Student: Which surface of the target, mycothiol acetyltransferase from Grimontia, does this nanobody cover?

Tutor: It covers a patch where helices bearing aromatic, aliphatic and basic side chains meet strands with several acidic ones. Every structure and every effect on binding here is computed, not measured.

Student: The target sequence is: MNVLVRNASLQDVSNIAQIHVDAWIQTYEGLIPEDYIKAQTLEKREALWRKIISKNLAHVLVAEQNHSLIGFASFGQDVDSPTPNSYELTSIYLLPQATGRGVGKALYSECEKRLQHLQAESVSLWVLDTNHRAINFYNKLGFEATGKSNKERSGNITLNDLEMVKRLDIS

The starting nanobody is: QVQLQESGGGLVQPGGSLRLSCAASGSISRLYNMGWYRQAPGKQREPVAISDAFGETTYAEPVKGRFTISRDNAQNKVYLQMNSLKPEDTAVYYCWLENVYTGRSSWGQGTQVTVSS

Folding the sequences together gives this model.
């Protein structure tokens, strides 16, 4: 069963937004309050991805199987970082039924090929500390925790994001 | 941790002006919305002005034409220029930041704006 990874286009916006909503629910149910999950509506996600793709504000890739999108990822250069050629993996999400089948690795592998072509020296991300499945996934891809964290209140709950980084090959 | 530090509130007469400032520090995502909410006594907190991650601004109807939001992405700061202030603008003004990918928000402690003769 083959997965095609390709650049996103404006025709993909509605499907990307739906994957984002559905994957967010599956990922965060039980980890953050339901009201905050529901506040990330399909309309908000469509507006977000339409602007990103139409204005070319990040690189966006989609994973496709049997003519259906089953995942997407986004990454972009951090031009304000003091570290040169730093990139951030800003999103990587799969439909729940696509998880555990190598799709996430295939999607990330294509992101890394693009990052290497762009001469990225590192790629970083932020992950909720209680999202152990995602942390394990990133560890297997070669990401390591940096020790930086970000705590934010979300209603009555404090959420803690951890920074992870992967250094990429340099010559 | 993201921390938001407001300044610029105070007491002003009707028709006067104030400029609010907010600086964000800590581990901030590269694409984020910033802006201002306010809460008058006995009222719910409401949006006032938002500068999104993509350079677009939105304003609540009661403040359109009187308030101007601006943003310094290099310093992670947002400003609210408030002109032609009215007594109904009296409220605590909160700086707000939202990660566009996760929807998670951070809030400042608030700064009081009082418009009174």

I number each chain sequentially, without an antibody scheme, and call the best design so far the reference. Replacements are always in the binder. What does E98Y+R104K do?

Tutor: Both sit in CDR3. Glu98 grazes the target's Gln40, while Arg104 forms salt bridges with the target's Glu152 and Asp161, lies against Glu152 and Leu159, and hydrogen-bonds to the Leu159 backbone. The modelled interaction gets weaker, and no reliable pose emerges. Lysine keeps the charge but may miss arginine's spread of hydrogen bonds, though Tyr98 could also be responsible.

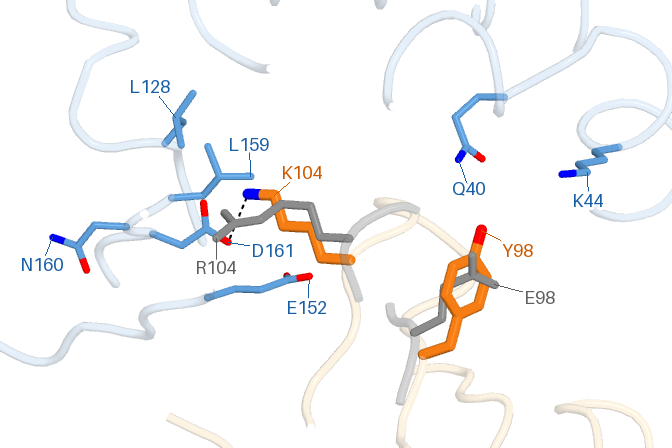
R104K and E98Y near the target's Gln40, Glu152, Leu159 and Asp161, with old side chains gray, new ones orange and target residues blue. Only one of the repeated predictions is pictured each time, with dashes for its possible hydrogen bonds; the text follows the consensus of the predictions, so the two can differ.

Student: What about Y101A+S105I, also in CDR3?

Tutor: Tyr101 rests against the target's Trp49, Ile52 and Thr90, with a backbone hydrogen bond to Arg45. Ser105 only brushes the target's Glu152 and Arg153. This pair makes the modelled interaction much weaker, with no dependable pose. Removing a ring from a largely hydrophobic site is the likelier cause, but the replacements are not separated.

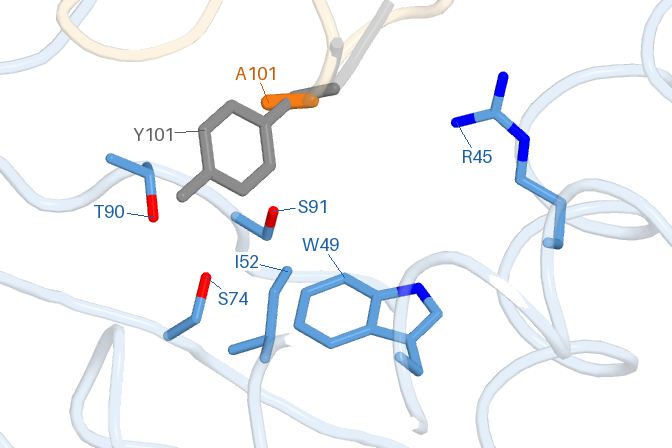
Y101A beside the target's Arg45, Trp49, Ile52 and Thr90.

Student: And T102I alone?

Tutor: Thr102, in CDR3, has only a slight contact with the target's Trp24. The modelled interaction weakens, and the binder cannot be placed confidently. So light a contact does not explain that, though the site may prefer a polar side chain.

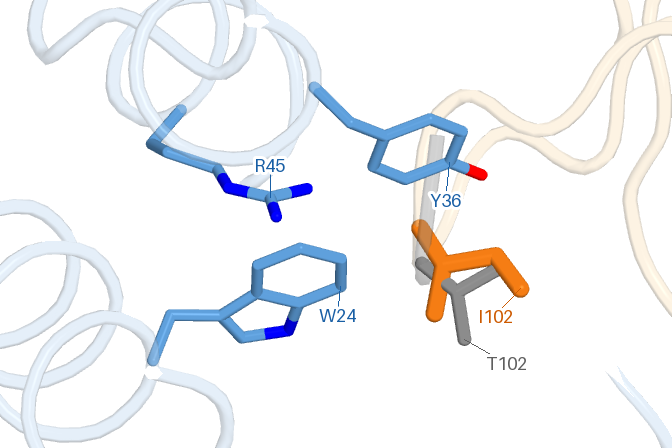
T102I with the target's Trp24, Tyr36 and Arg45.

Student: How does R30K+S105H fare?

Tutor: Arg30, in CDR1, skims the target's Asp78 and Asp80, and Ser105 skims its Glu152 and Arg153. The modelled interaction gets stronger, so this becomes the reference. His105 lies against the target's Tyr36 and Glu152 and hydrogen-bonds to Glu152, including through the backbone. Lys30 just grazes the target's Leu57 and Gln77. A ring that both packs and hydrogen-bonds plausibly helps, although neither replacement is tested alone.

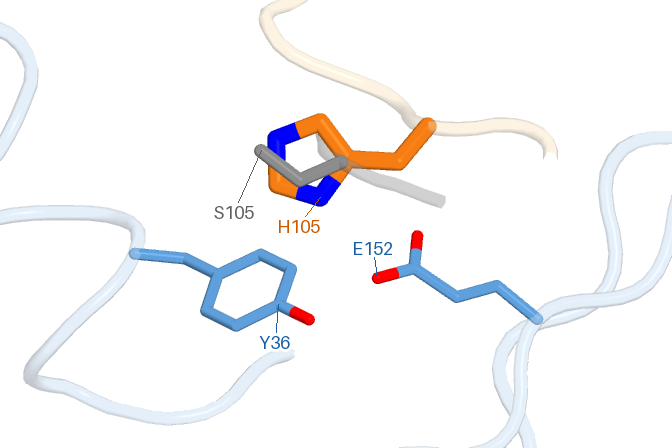
S105H next to the target's Tyr36 and Glu152.

Student: With those carried forward, what does L31V+Y101R do?

Tutor: Leu31, in CDR1, leans on the target's Ile52 and Leu57, and Tyr101 on its Trp49, Ile52 and Thr90. The result is a far weaker modelled interaction without a trustworthy pose. Valine shortens one hydrophobic side chain and arginine brings charge to a nonpolar site, so either could contribute.

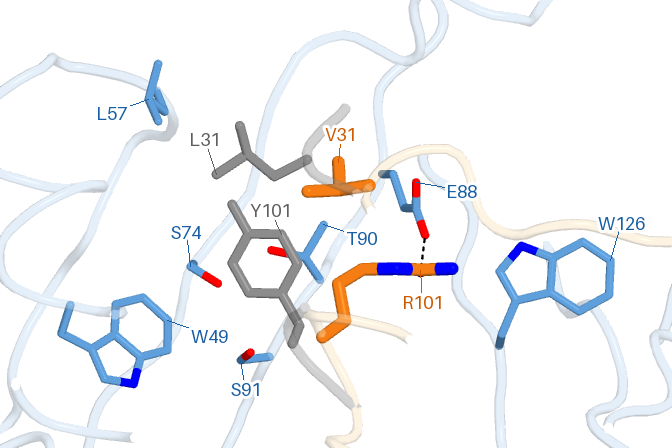
Y101R and L31V among the target's Trp49, Leu57, Glu88 and Thr90.

Student: What happens with F54L+Y101V?

Tutor: Phe54, in CDR2, covers the target's Leu48, Lys51 and Leu57, while Tyr101 meets its Trp49, Ile52 and Thr90. The modelled interaction weakens sharply, and the pose is unresolved. Both new residues are hydrophobic, which suggests that size or shape also matters at one or both positions.

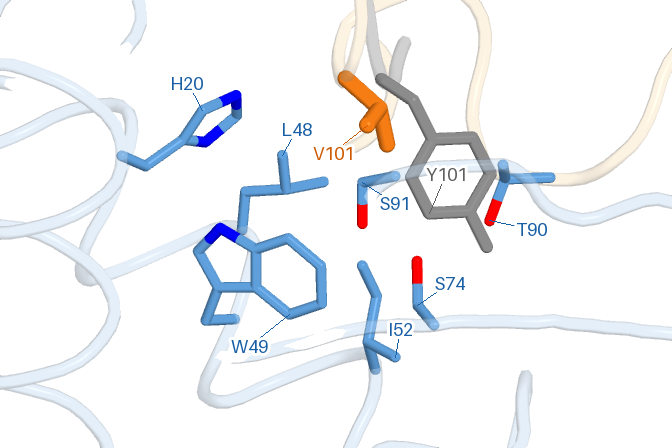
Y101V near the target's Trp49, Ile52 and Thr90.

Student: And R104W+H105L?

Tutor: In this reference, Arg104 touches the target's Leu159 and pairs with its Asp161. His105 contacts the target's Tyr36 and hydrogen-bonds to its Glu152. The modelled interaction comes out weaker. Trp104 spreads over the target's Tyr36, Glu152, Ser154 and Leu159, with a backbone hydrogen bond to Tyr36, while Leu105 scarcely reaches its Arg153. The added packing apparently fails to repay the lost salt bridge and histidine contacts.

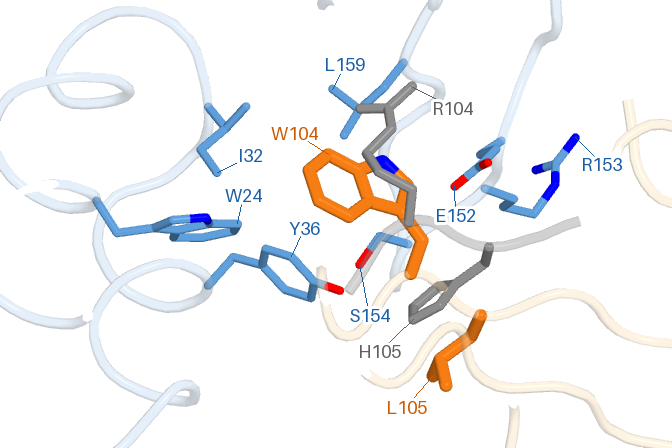
R104W and H105L with the target's Tyr36, Glu152, Arg153, Ser154 and Leu159.

Student: What about S29H+Y101L?

Tutor: Ser29, in CDR1, grazes the target's Glu88, and Tyr101 sits against its Trp49, Ile52 and Thr90. Here the modelled interaction gets weaker. His29 hydrogen-bonds to Glu88, and Leu101 keeps Trp49 and Thr90 but loses Ile52. The binder's Gln1 also gains a backbone hydrogen bond to the target's Asn150, and Arg104 settles against the target's Glu152. Leucine may be a partial substitute for the ring, though His29 clouds the comparison.

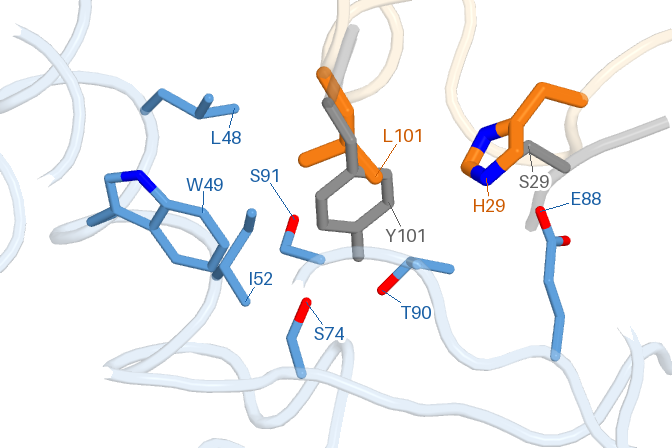
Y101L and S29H near the target's Trp49, Ile52, Glu88 and Thr90.

Student: How does K30A+Y101Q compare?

Tutor: Lys30 lightly touches the target's Leu57 and Gln77, and Tyr101 has its usual target partners, Trp49, Ile52 and Thr90. A much weaker modelled interaction follows, with no credible pose. Glutamine's polar amide probably replaces the ring poorly, although Ala30 may share the blame.

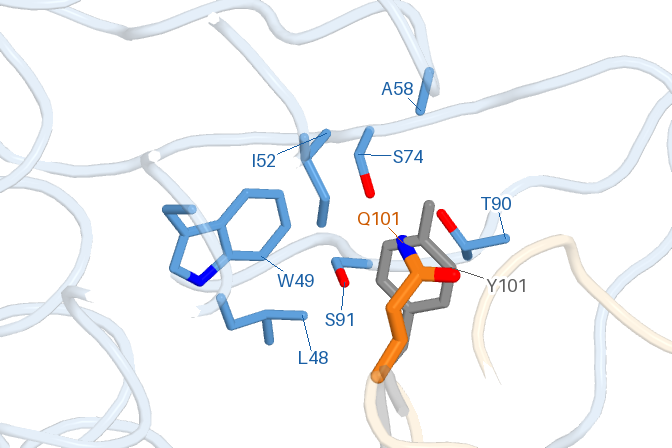
Y101Q beside the target's Trp49, Ile52 and Thr90.

Student: What does R104N do by itself?

Tutor: Arg104 lies along the target's Leu159 and forms a salt bridge with its Asp161. The modelled interaction gets far weaker, and no pose is convincing. This loss belongs to position 104 alone, presumably because asparagine lacks both reach and charge.

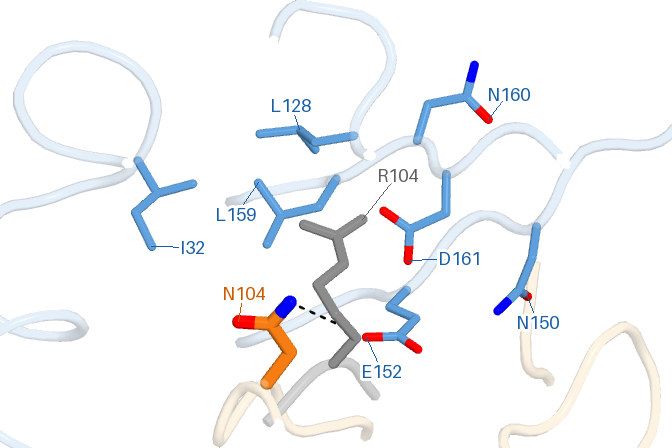
R104N with the target's Glu152, Leu159 and Asp161.

Student: And Y101R by itself?

Tutor: It removes the ring that contacts the target's Trp49, Ile52 and Thr90. The modelled interaction is far weaker, again without a reliable pose. Arg101 therefore suffices for a large loss without Val31, probably because a flexible, charged side chain suits this site badly.

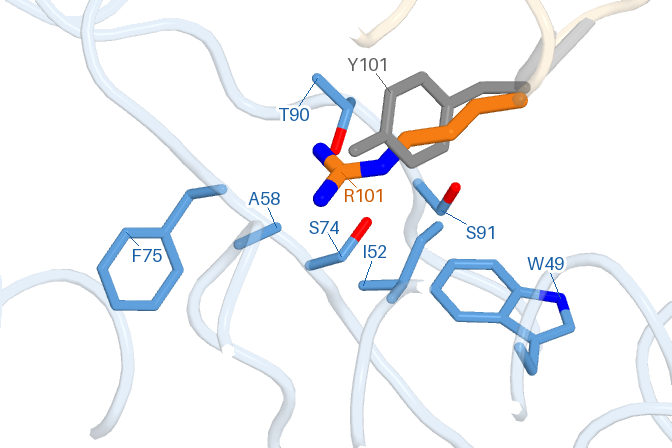
Y101R, with the variant laid onto the earlier design's pose, near the target's Trp49, Ile52 and Thr90.

Student: What about I28V+R104P?

Tutor: Ile28, in CDR1, just brushes the target's Asp80, while Arg104 engages its Leu159 and Asp161. This trial greatly weakens the modelled interaction and leaves the pose uncertain. Proline removes the charge and may distort the loop, but Val28's share is unknown.

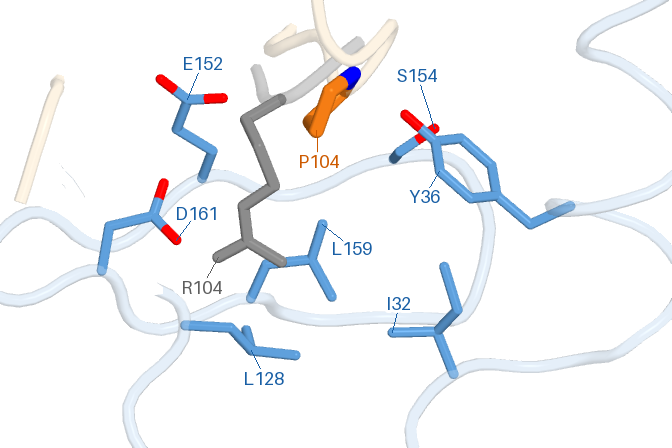
R104P near the target's Glu152, Leu159 and Asp161.

Student: What does S27N change?

Tutor: Ser27, in CDR1, rests on the target's Trp126. The modelled interaction is essentially unchanged, so the reference stays. Asn27 keeps that contact, and the binder's Gln1 and Val100 gain backbone hydrogen bonds to the target's Asn150 and Arg45, respectively. Either small polar residue seems to fit, and the added bonds bring no evident gain.

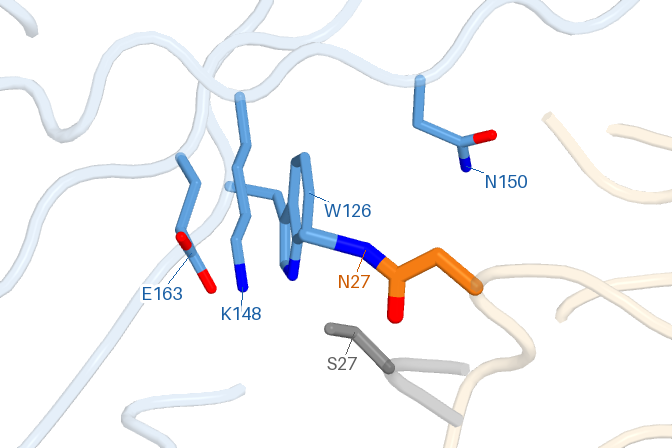
S27N beside the target's Trp126 and Asn150.

Student: And T102N?

Tutor: Thr102 only grazes the target's Trp24. With asparagine the modelled interaction gets stronger, giving a new reference. Asn102 lightly touches the target's Trp24 and Asp161, while the binder's Ser27 loses its packing on the target's Trp126. These contacts hardly explain the gain, but a polar preference near Asp161 would also fit the isoleucine result.

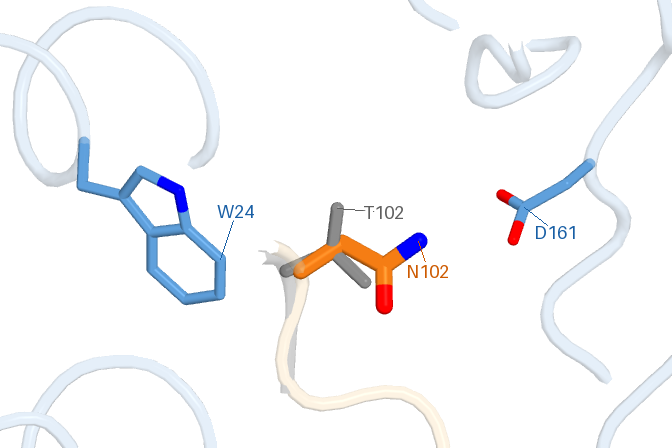
T102N with the target's Trp24 and Asp161.

Student: From there, what does L31H+N102R do?

Tutor: Leu31 contacts the target's Ile52 and Leu57, and Asn102 skims its Trp24 and Asp161. The modelled interaction strengthens, and both replacements join the reference. The pose shifts. His31 hydrogen-bonds to the target's Glu88 and rests on its Thr90. Arg102 forms salt bridges with the target's Glu152 and Asp161 and a backbone hydrogen bond to its Trp24.

Elsewhere, the binder's Tyr32 gains packing and a hydrogen bond with the target's Glu152, while His105 loses its packing and backbone bond there. The binder's Asp52 now pairs with the target's Lys51. Better matching of the acidic residues is a plausible reason, but neither replacement can take sole credit.

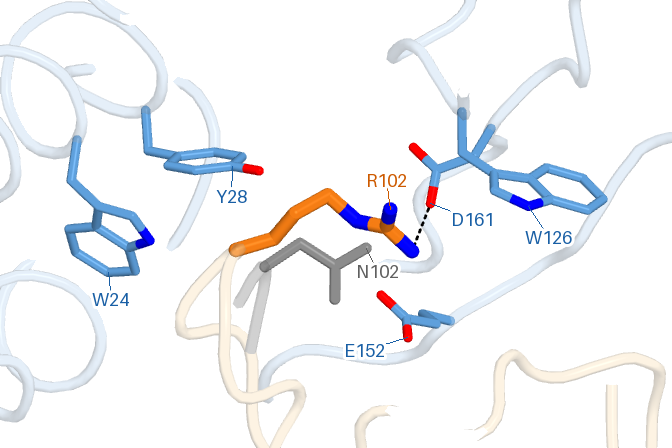
N102R among the target's Trp24, Glu152 and Asp161.

Student: What happens with E56P+N99G?

Tutor: Glu56, in CDR2, forms salt bridges with the target's Lys51 and Lys55, and Asn99, in CDR3, grazes its Glu152. The modelled interaction becomes much weaker. The pose moves, and neither new residue keeps a steady target contact. The binder's Tyr32 loses the target's Glu152, and Arg104 loses a hydrogen bond to the target's Tyr28. New bonds from Ser27 to the target's Asp80 and from the His105 backbone to Glu152 do not compensate. Lost charge pairing may be the cause, though proline and glycine could also reshape the loops.

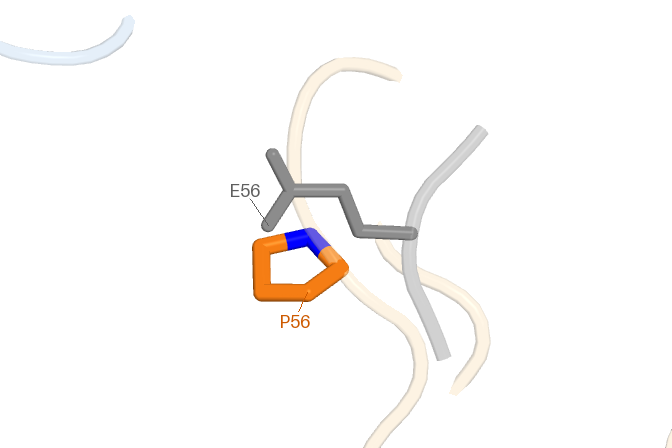
E56P, with the old binder laid onto the new pose and no target residue close enough to be drawn.

Student: Which design is best overall?

Tutor: It is the one carrying R30K+L31H+T102R+S105H. Its modelled interaction is far stronger than the starting design's, and its predicted interface is moderately confident.

Its sequence is: QVQLQESGGGLVQPGGSLRLSCAASGSISKHYNMGWYRQAPGKQREPVAISDAFGETTYAEPVKGRFTISRDNAQNKVYLQMNSLKPEDTAVYYCWLENVYRGRHSWGQGTQVTVSS

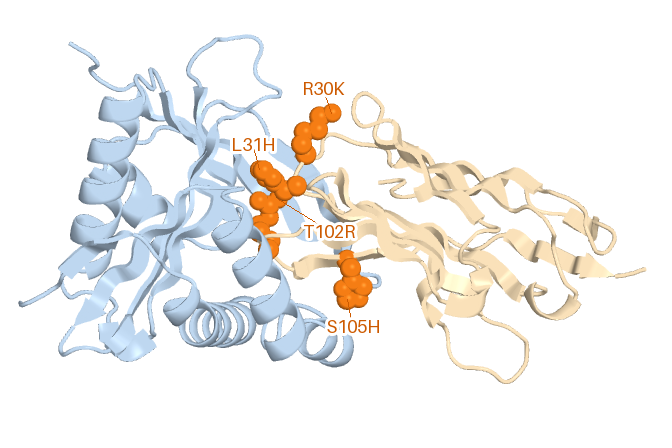
The whole final complex, with the target pale blue, the binder pale orange and side chains that differ from the start as orange spheres.

Student: So what does this target want from a binder?

Tutor: The predictions favor a large ring at binder position 101, against the target's Trp49, Ile52 and Thr90, and arginine at 104, reaching its Glu152, Leu159 and Asp161. These have the clearest support, since single replacements at each cause large predicted losses. Position 102 prefers a polar side chain, with arginine joining the same acidic pair in the best design.

With less certainty, because they only change alongside other residues, the predictions favor the binder's His31 by the target's Glu88, His105 on the target's Tyr36, Phe54 over the target's Leu48 and Leu57, and acidic Glu56 facing the target's Lys51 and Lys55. Binder position 27 accepts serine or asparagine. The predictions argue against smaller or charged replacements for Tyr101, isoleucine at 102, and giving up the reach and charge of Arg104.